Mutating a minibinder against the ferric uptake regulation protein

The target is the ferric uptake regulation protein: MAKPIMQRLQAQGVRLTDQRRTIAAVLEDADDHPDVEELHARANARDARISLATVYRTVKLFQEAGILDRLEFGDGRARFEDSQRAHHDHLIDMDTGEVIEFIDPDIEALQEKIARRLGYRLEGHRLELLGRKIKD

The starting minibinder is: RRELERIYRLYRRIERALWQEQDRQAMRVVERYDRRNERDDDDDDDDDDDEDRELREILRNYRRRFERLKREMERQMRELERQ

Backbone model:
């Protein structure tokens, strides 16, 4: 059971201003991978005082605290997700650009086996599959 | 068919580079204002206005680049599909 982002930020010693609390709540509620502009729009809707600069500064702070991971999908846009969200790999639909998240334990086990055979403890990976929808 | 995929991959690479450059430029602005303010808090409205103006100008500049890139890609793909 993952602890809320706000609790993890407090455990890391991050001072939680009202604006940082709002941004953390937006990130907690997100079920997608927003970029900075999307985060700003959602945060600003809750508190109009939240500026674009505040969002940039806040995501940097949360990344440095290890709470937020920065992702780059096929278009290169920096997007953000909770670092304790379940690990996902990505399948990109080449026709639409949609991103489908998946987890496959067999792939993960193989990756660890390969790393161990090479003398390494696997600390992470990134896998992107490119494909087109199969026609039924 | 192969040419369409090559065009797609090329434009994705350029798009990726533009996003990365935008991100780097935006972070340079943020870091410059952090040095000027030192130990900032969340209550610095005057600096935020200037900082936001610079950030919005960066975003506006790159939006124009993205729009131009998209138009060029669409044109090349349309031209190829008519062959």
């Amino acid at each position: 059971m993952a602890k809320p982002i706000m609790q993890r930020l407090q455990a890391q010693g991050v001072r939680l201003t009202d604006q940082r609390r709002t941004i953390a709540a937006v990130l907690e509620d997100a079920d997608d991978h927003p970029d900075v502009e999307e985060l700003h729009a959602r945060a600003n809707a809750r508190d109009a005082r939240i500026s674009l600069a505040t969002v940039y500064r806040t995501v940097k702070l949360f990344q440095e605290a290890g709470i937020l991971d920065r992702l780059e999908f096929g278009d290169g846009r920096a997007r953000f997700e909770d670092s304790q969200r379940a690990h996902h790999d990505h399948l990109i639909d080449m026709d639409t650009g949609e991103v489908i998240e998946f987890i496959d334990p067999d792939i993960e086990a193989l990756q660890e086996k390969i790393a161990r055979r090479l003398g390494y403890r696997l600390e992470g990976h990134r896998l992107e599959l490119l494909g087109r929808k199969i026609k039924d | 068919r192969r040419e369409l995929e090559r065009i797609y991959r090329l434009y994705r690479r350029i798009e990726r580079a533009l996003w990365q450059e935008q991100d780097r430029q935006a972070m340079r602005v943020v870091e410059r204002y952090d040095r000027r303010n030192e130990r900032d808090d969340d209550d610095d409205d005057d600096d935020d206005d200037d900082e936001d103006r610079e950030l919005r100008e960066i975003l506006r500049n790159y939006r124009r680049r993205f729009e131009r890139l998209k138009r060029e890609m669409e044109r090349q793909m349309r031209e190829l599909e008519r062959q």

All structures and effects on binding described here come from computational prediction, not from laboratory measurement.

1. With D34S, the binder is expected to bind about as tightly as the starting design. In the binder's first helix, D34 forms a salt bridge with target R57, and serine replaces it with a hydrogen bond. A neutral polar partner appears sufficient here, but the starting design remains the current lead.

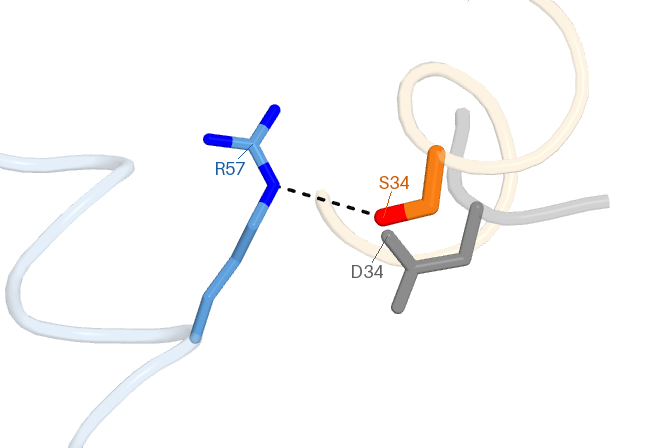
D34S beside target R57, with the old side chain in gray, the new one in orange and the target in blue. Throughout, dashed lines are the polar contacts of just the one model drawn; the discussion ignores those that don't recur across predictions.

2. Incorporating R56Y is predicted to boost affinity. Both side chains, in the binder's second helix, rest against target L52. The binder shifts, and its R16 trades a salt bridge with target E72 for a hydrogen bond to the backbone of target G74. These contacts do not clearly explain the gain. R56Y is carried forward.

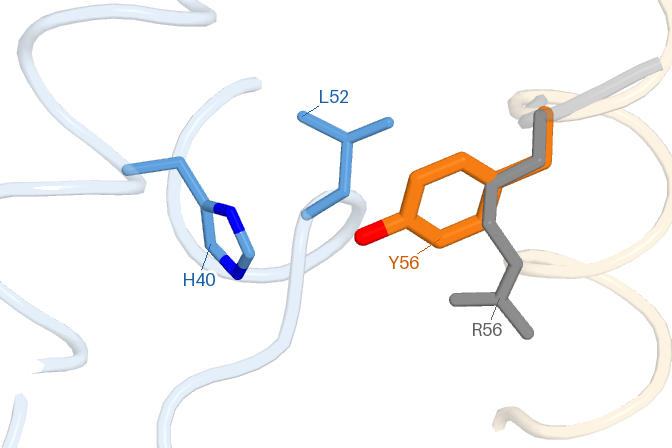
R56Y with target H40 and L52.

3. R16F produces essentially unaltered binding in the model. The first-helix arginine hydrogen-bonds to the backbone of target G74 and touches G76, whereas phenylalanine lies against D75 and G76 in the same target loop. Binder R12 also gains contact with target D75. Packing may compensate for the lost hydrogen bond, and the current lead keeps R16.

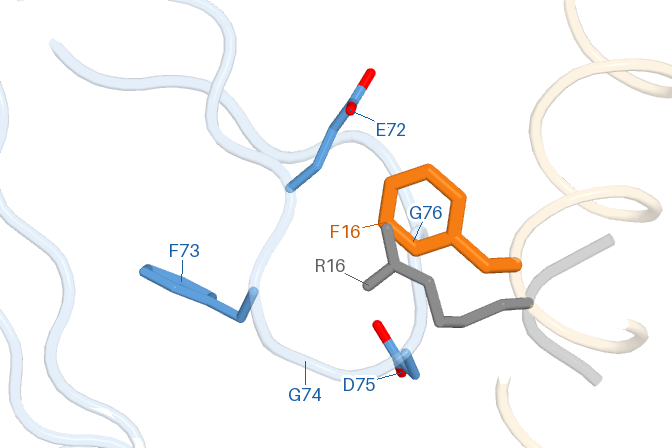
R16F with target E72, F73, G74, D75 and G76.

4. The E31V variant's predicted grip on the target is no tighter or looser than before. Valine gives up the salt bridge from the first helix to target K60 and finds no lasting contact of its own, suggesting that this charge pair contributes little. The mutation is not kept.

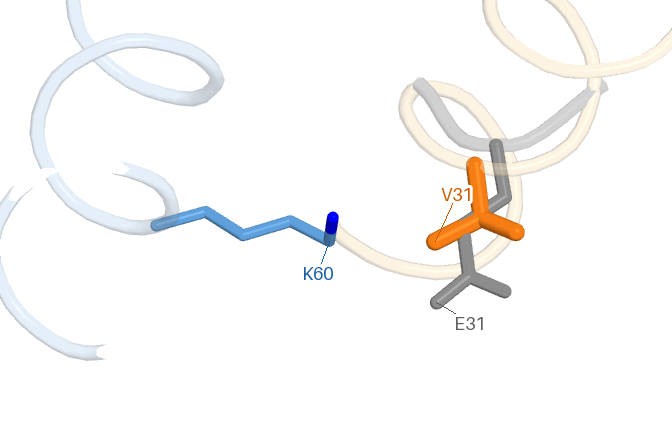
E31V beside target K60.

5. A26V/V30L/D52E: computed binding improves over the current lead. In the first helix, V26 meets target Y56 as alanine did, while L30 retains valine's contacts with target Y56 and R57, reaches A53 and adds a backbone hydrogen bond to R57. In the second helix, E52 preserves the hydrogen bonds to the backbone of target L52 and A53 and adds one to S51. Elsewhere, binder Y8 gains contact with target L130 and binder R16 regains its bridge to target E72, although binder Q20 loses its hydrogen bond to that residue. Longer side chains plausibly fit this helical patch better, but no single mutation can be credited. All three are carried forward.

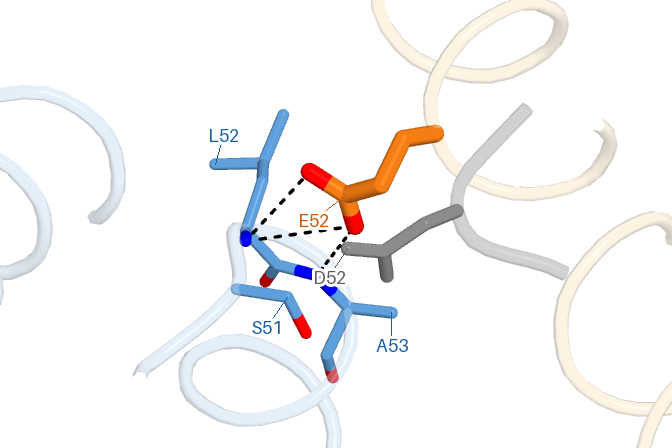
D52E with target S51, L52 and A53.

6. Carrying E81D, the binder is predicted to bind like the current lead. Near the end of the second helix, either acid forms a salt bridge with target R132, so this pairing seems to tolerate a shorter side chain. E81 stays.

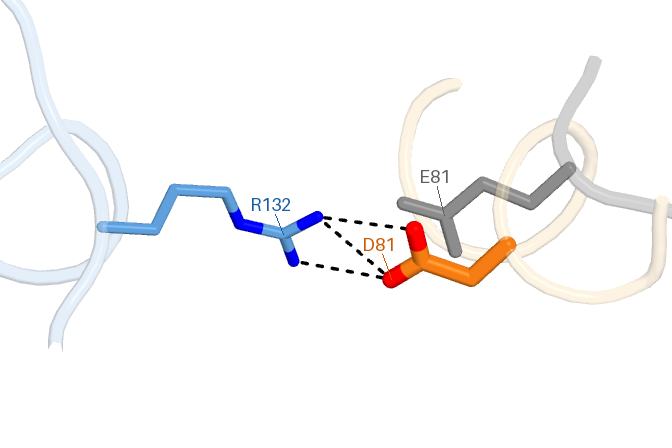
E81D beside target R132.

7. With R12M, the binder is expected to bind just as tightly. In the first helix, R12 forms a salt bridge with target E128, hydrogen-bonds to the backbone of target G74 and lies against G74 and D75. Methionine retains only the D75 contact, while binder L59 picks up target L52. The arginine's polar contacts appear dispensable, but the current lead is unchanged.

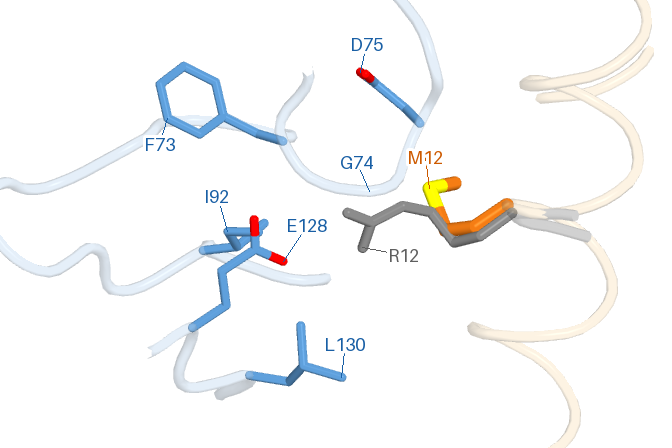
R12M with target F73, G74, D75, I92, E128 and L130.

8. Incorporating Q22M/E51K/K70R is predicted to reduce affinity sharply. In the second helix, E51 pairs with target R57; lysine still touches target A53 but puts a positive charge beside that arginine. Binder residue 22, in the first helix, only grazes target Y56 before and after, and the new binder R70 just brushes target G74. The binder shifts, and its Y8 loses contact with target M94. Turning attraction into repulsion is the likeliest cause, although E51K is not tested alone. None of the three is kept.

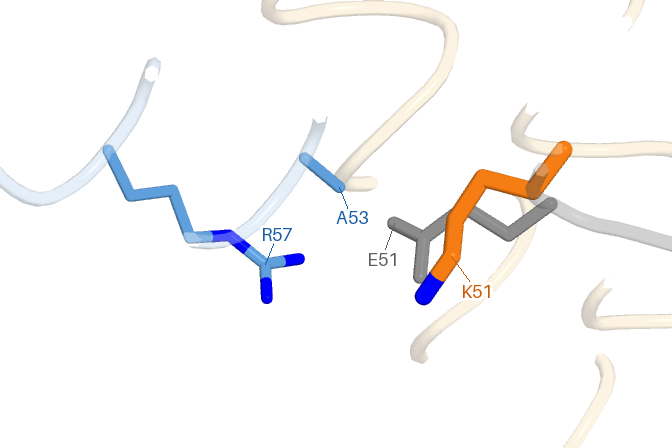
E51K with target A53 and R57.

9. R12K leaves modelled binding essentially unaltered. Lysine keeps the positive charge but, like methionine, touches only target D75, losing G74 and E128. Binder R16 also loses its bridge to target E72. This again suggests that position 12 does not depend on arginine's particular contacts. R12 stays.

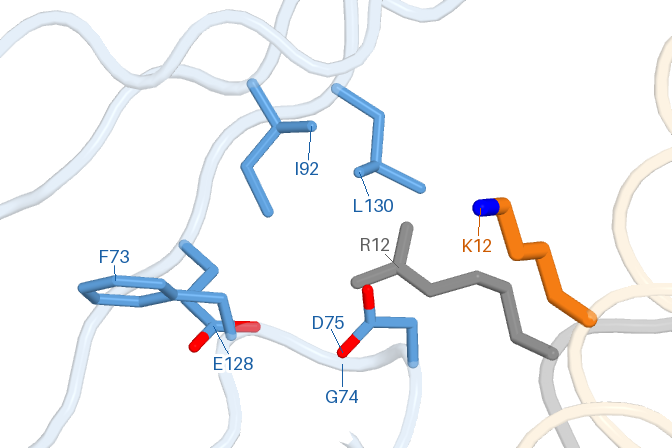
R12K with target F73, G74, D75, I92, E128 and L130.

10. The Y56K variant's computed grip is about the same as before. Lysine rests on target L52 as tyrosine does, binder L59 gains contact there too, and binder E52 loses its hydrogen bond to target S51. Despite the earlier predicted gain from R56Y, an aromatic ring seems unnecessary in this background. The current lead retains its tyrosine.

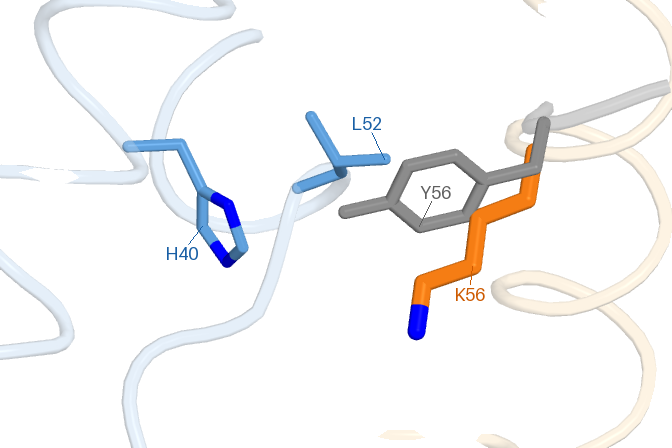
Binder mutation Y56K with target H40 and L52.

11. K70S: predicted binding holds steady against the current lead. Neither side chain at this second-helix position makes a persistent contact with the target, which probably explains the tolerance. A salt bridge appears between binder R12 and target D75 without evident benefit, and the mutation is set aside.

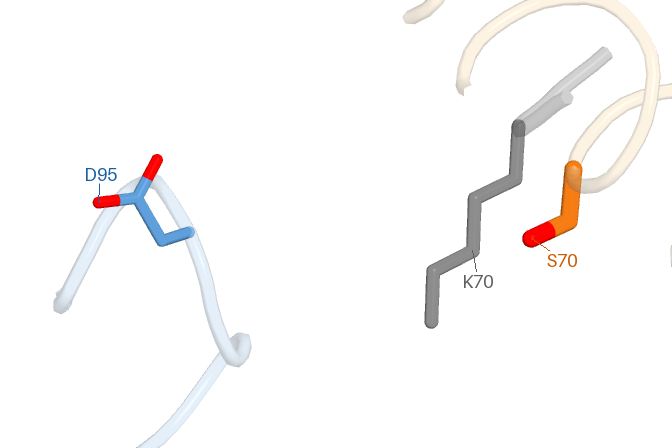
K70S with target D95.

12. Carrying L4K, the binder is expected to bind much like the current lead. Near the start of the first helix, leucine only skims target M94 and R132, and lysine makes no stable contact. There seems to be little to lose at this edge of the interface. L4 stays.

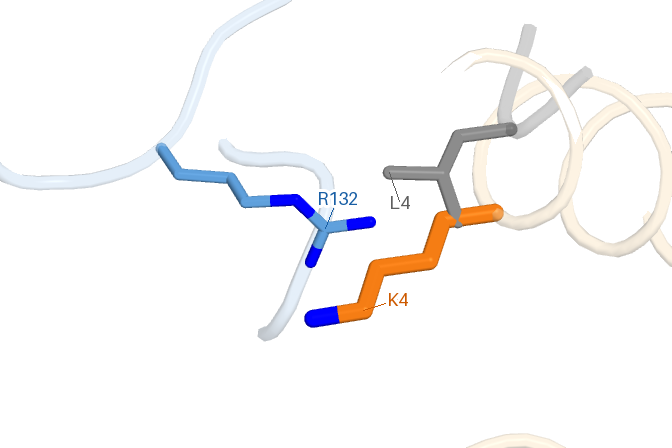
L4K with target R132.

13. With R16L, the binder is expected to bind less tightly. In the current lead, R16 forms a salt bridge with target E72, hydrogen-bonds to the backbone of target G74, touches G76 and makes a backbone-to-backbone hydrogen bond with D75. Leucine keeps only a glancing contact with E72, and the binder repositions. Since phenylalanine is tolerated in an earlier background and stays against this loop, the cost may come from losing hold of the loop more than from losing charge. R16 is retained.

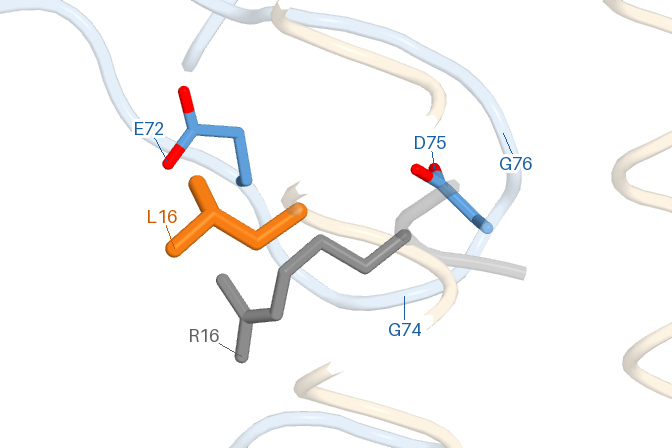
R16L with target E72, G74, D75 and G76.

14. What W19L produces in the model is tighter binding. The first-helix tryptophan lies against target G76 and R77, whereas leucine sits against target E72 and R77. As the binder shifts, its R12 gains contact with target F73 and a hydrogen bond to the E72 backbone. Binder E15 meets target G74 and is no longer close to the like charge of target D75. The smaller side chain may let the helix settle more comfortably along this loop. W19L is carried forward.

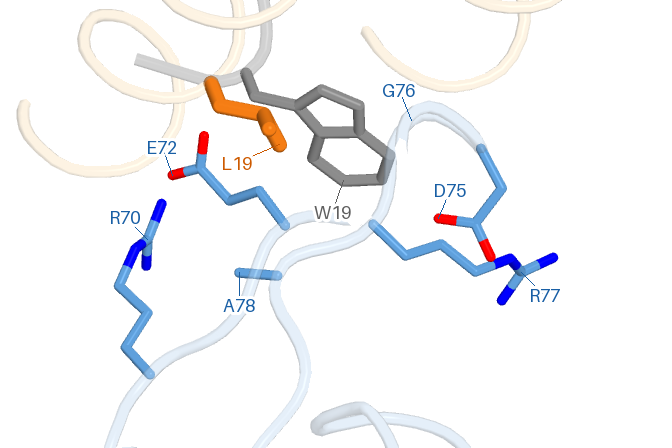
W19L with target R70, E72, D75, G76, R77 and A78.

15. The L30N variant's predicted grip is looser than before. Asparagine keeps the contact and backbone hydrogen bond with target R57 but loses leucine's packing against target A53 and Y56. Binder M27 also parts from target K60. A small polar side chain is probably a poor match for this largely nonpolar patch, and the current lead keeps L30.

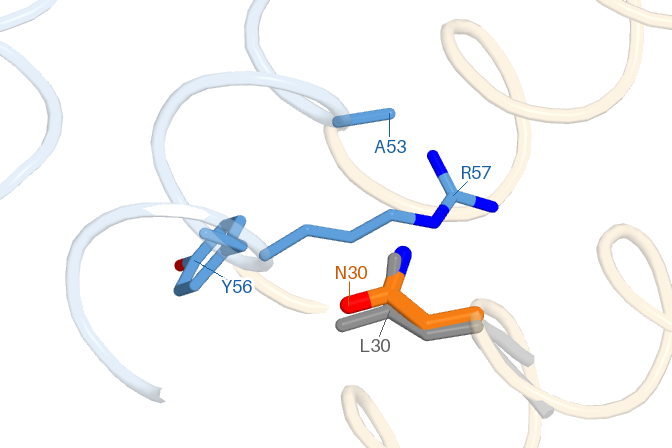
L30N with target A53, Y56 and R57.

16. E15N: computed binding holds steady. In the first helix, E15 lies against target G74 and G76 and hydrogen-bonds to the backbone of D75 and G76. Asparagine instead bonds to the backbone of target G74. Backbone groups can pair with neutral as well as charged side chains, which may explain the tolerance. E15 stays.

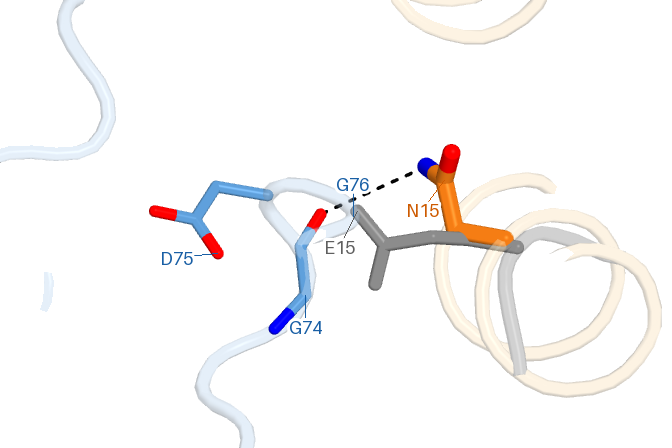
E15N with target G74, D75 and G76.

The best design is variant 14, which carries W19L/A26V/V30L/D52E/R56Y. It is predicted to bind far better than the starting design, and its interface is modelled with confidence.

Its sequence is: RRELERIYRLYRRIERALLQEQDRQVMRVLERYDRRNERDDDDDDDDDDDEERELYEILRNYRRRFERLKREMERQMRELERQ

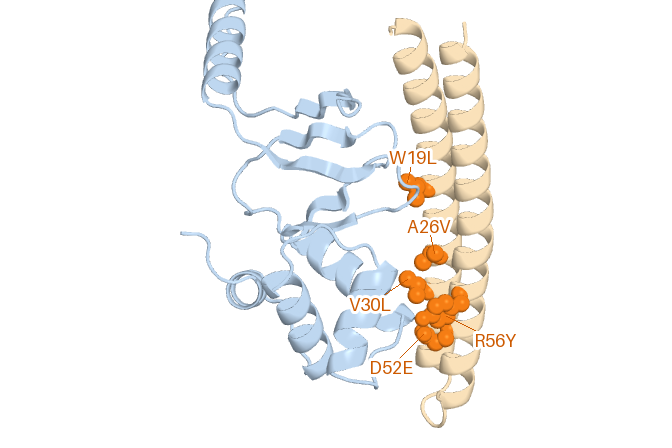
The final complex, with the target in pale blue, the binder in pale orange and the side chains that differ from the start as orange spheres.

Against this target, the predictions favor nonpolar side chains over the helical patch formed by target L52, A53 and Y56. Binder V26, L30, L55 and Y56 cover it, with the clearest evidence for leucine at 30; position 56 also accepts lysine. Beside them, binder E52 hydrogen-bonds to target S51 and the adjoining backbone, while binder E51 and D34 pair with target R57, though serine suffices at 34.

Along the target loop from E72 to R77, the predictions favor leucine over tryptophan at binder position 19, and a side chain at 16 that stays against the loop, as arginine does. Binder positions 4, 12, 15, 31, 70 and 81 tolerate the substitutions tried. The changes to avoid, on these predictions, are a small polar residue at 30, leucine at 16 and, less certainly, a positive charge at 51 facing target R57.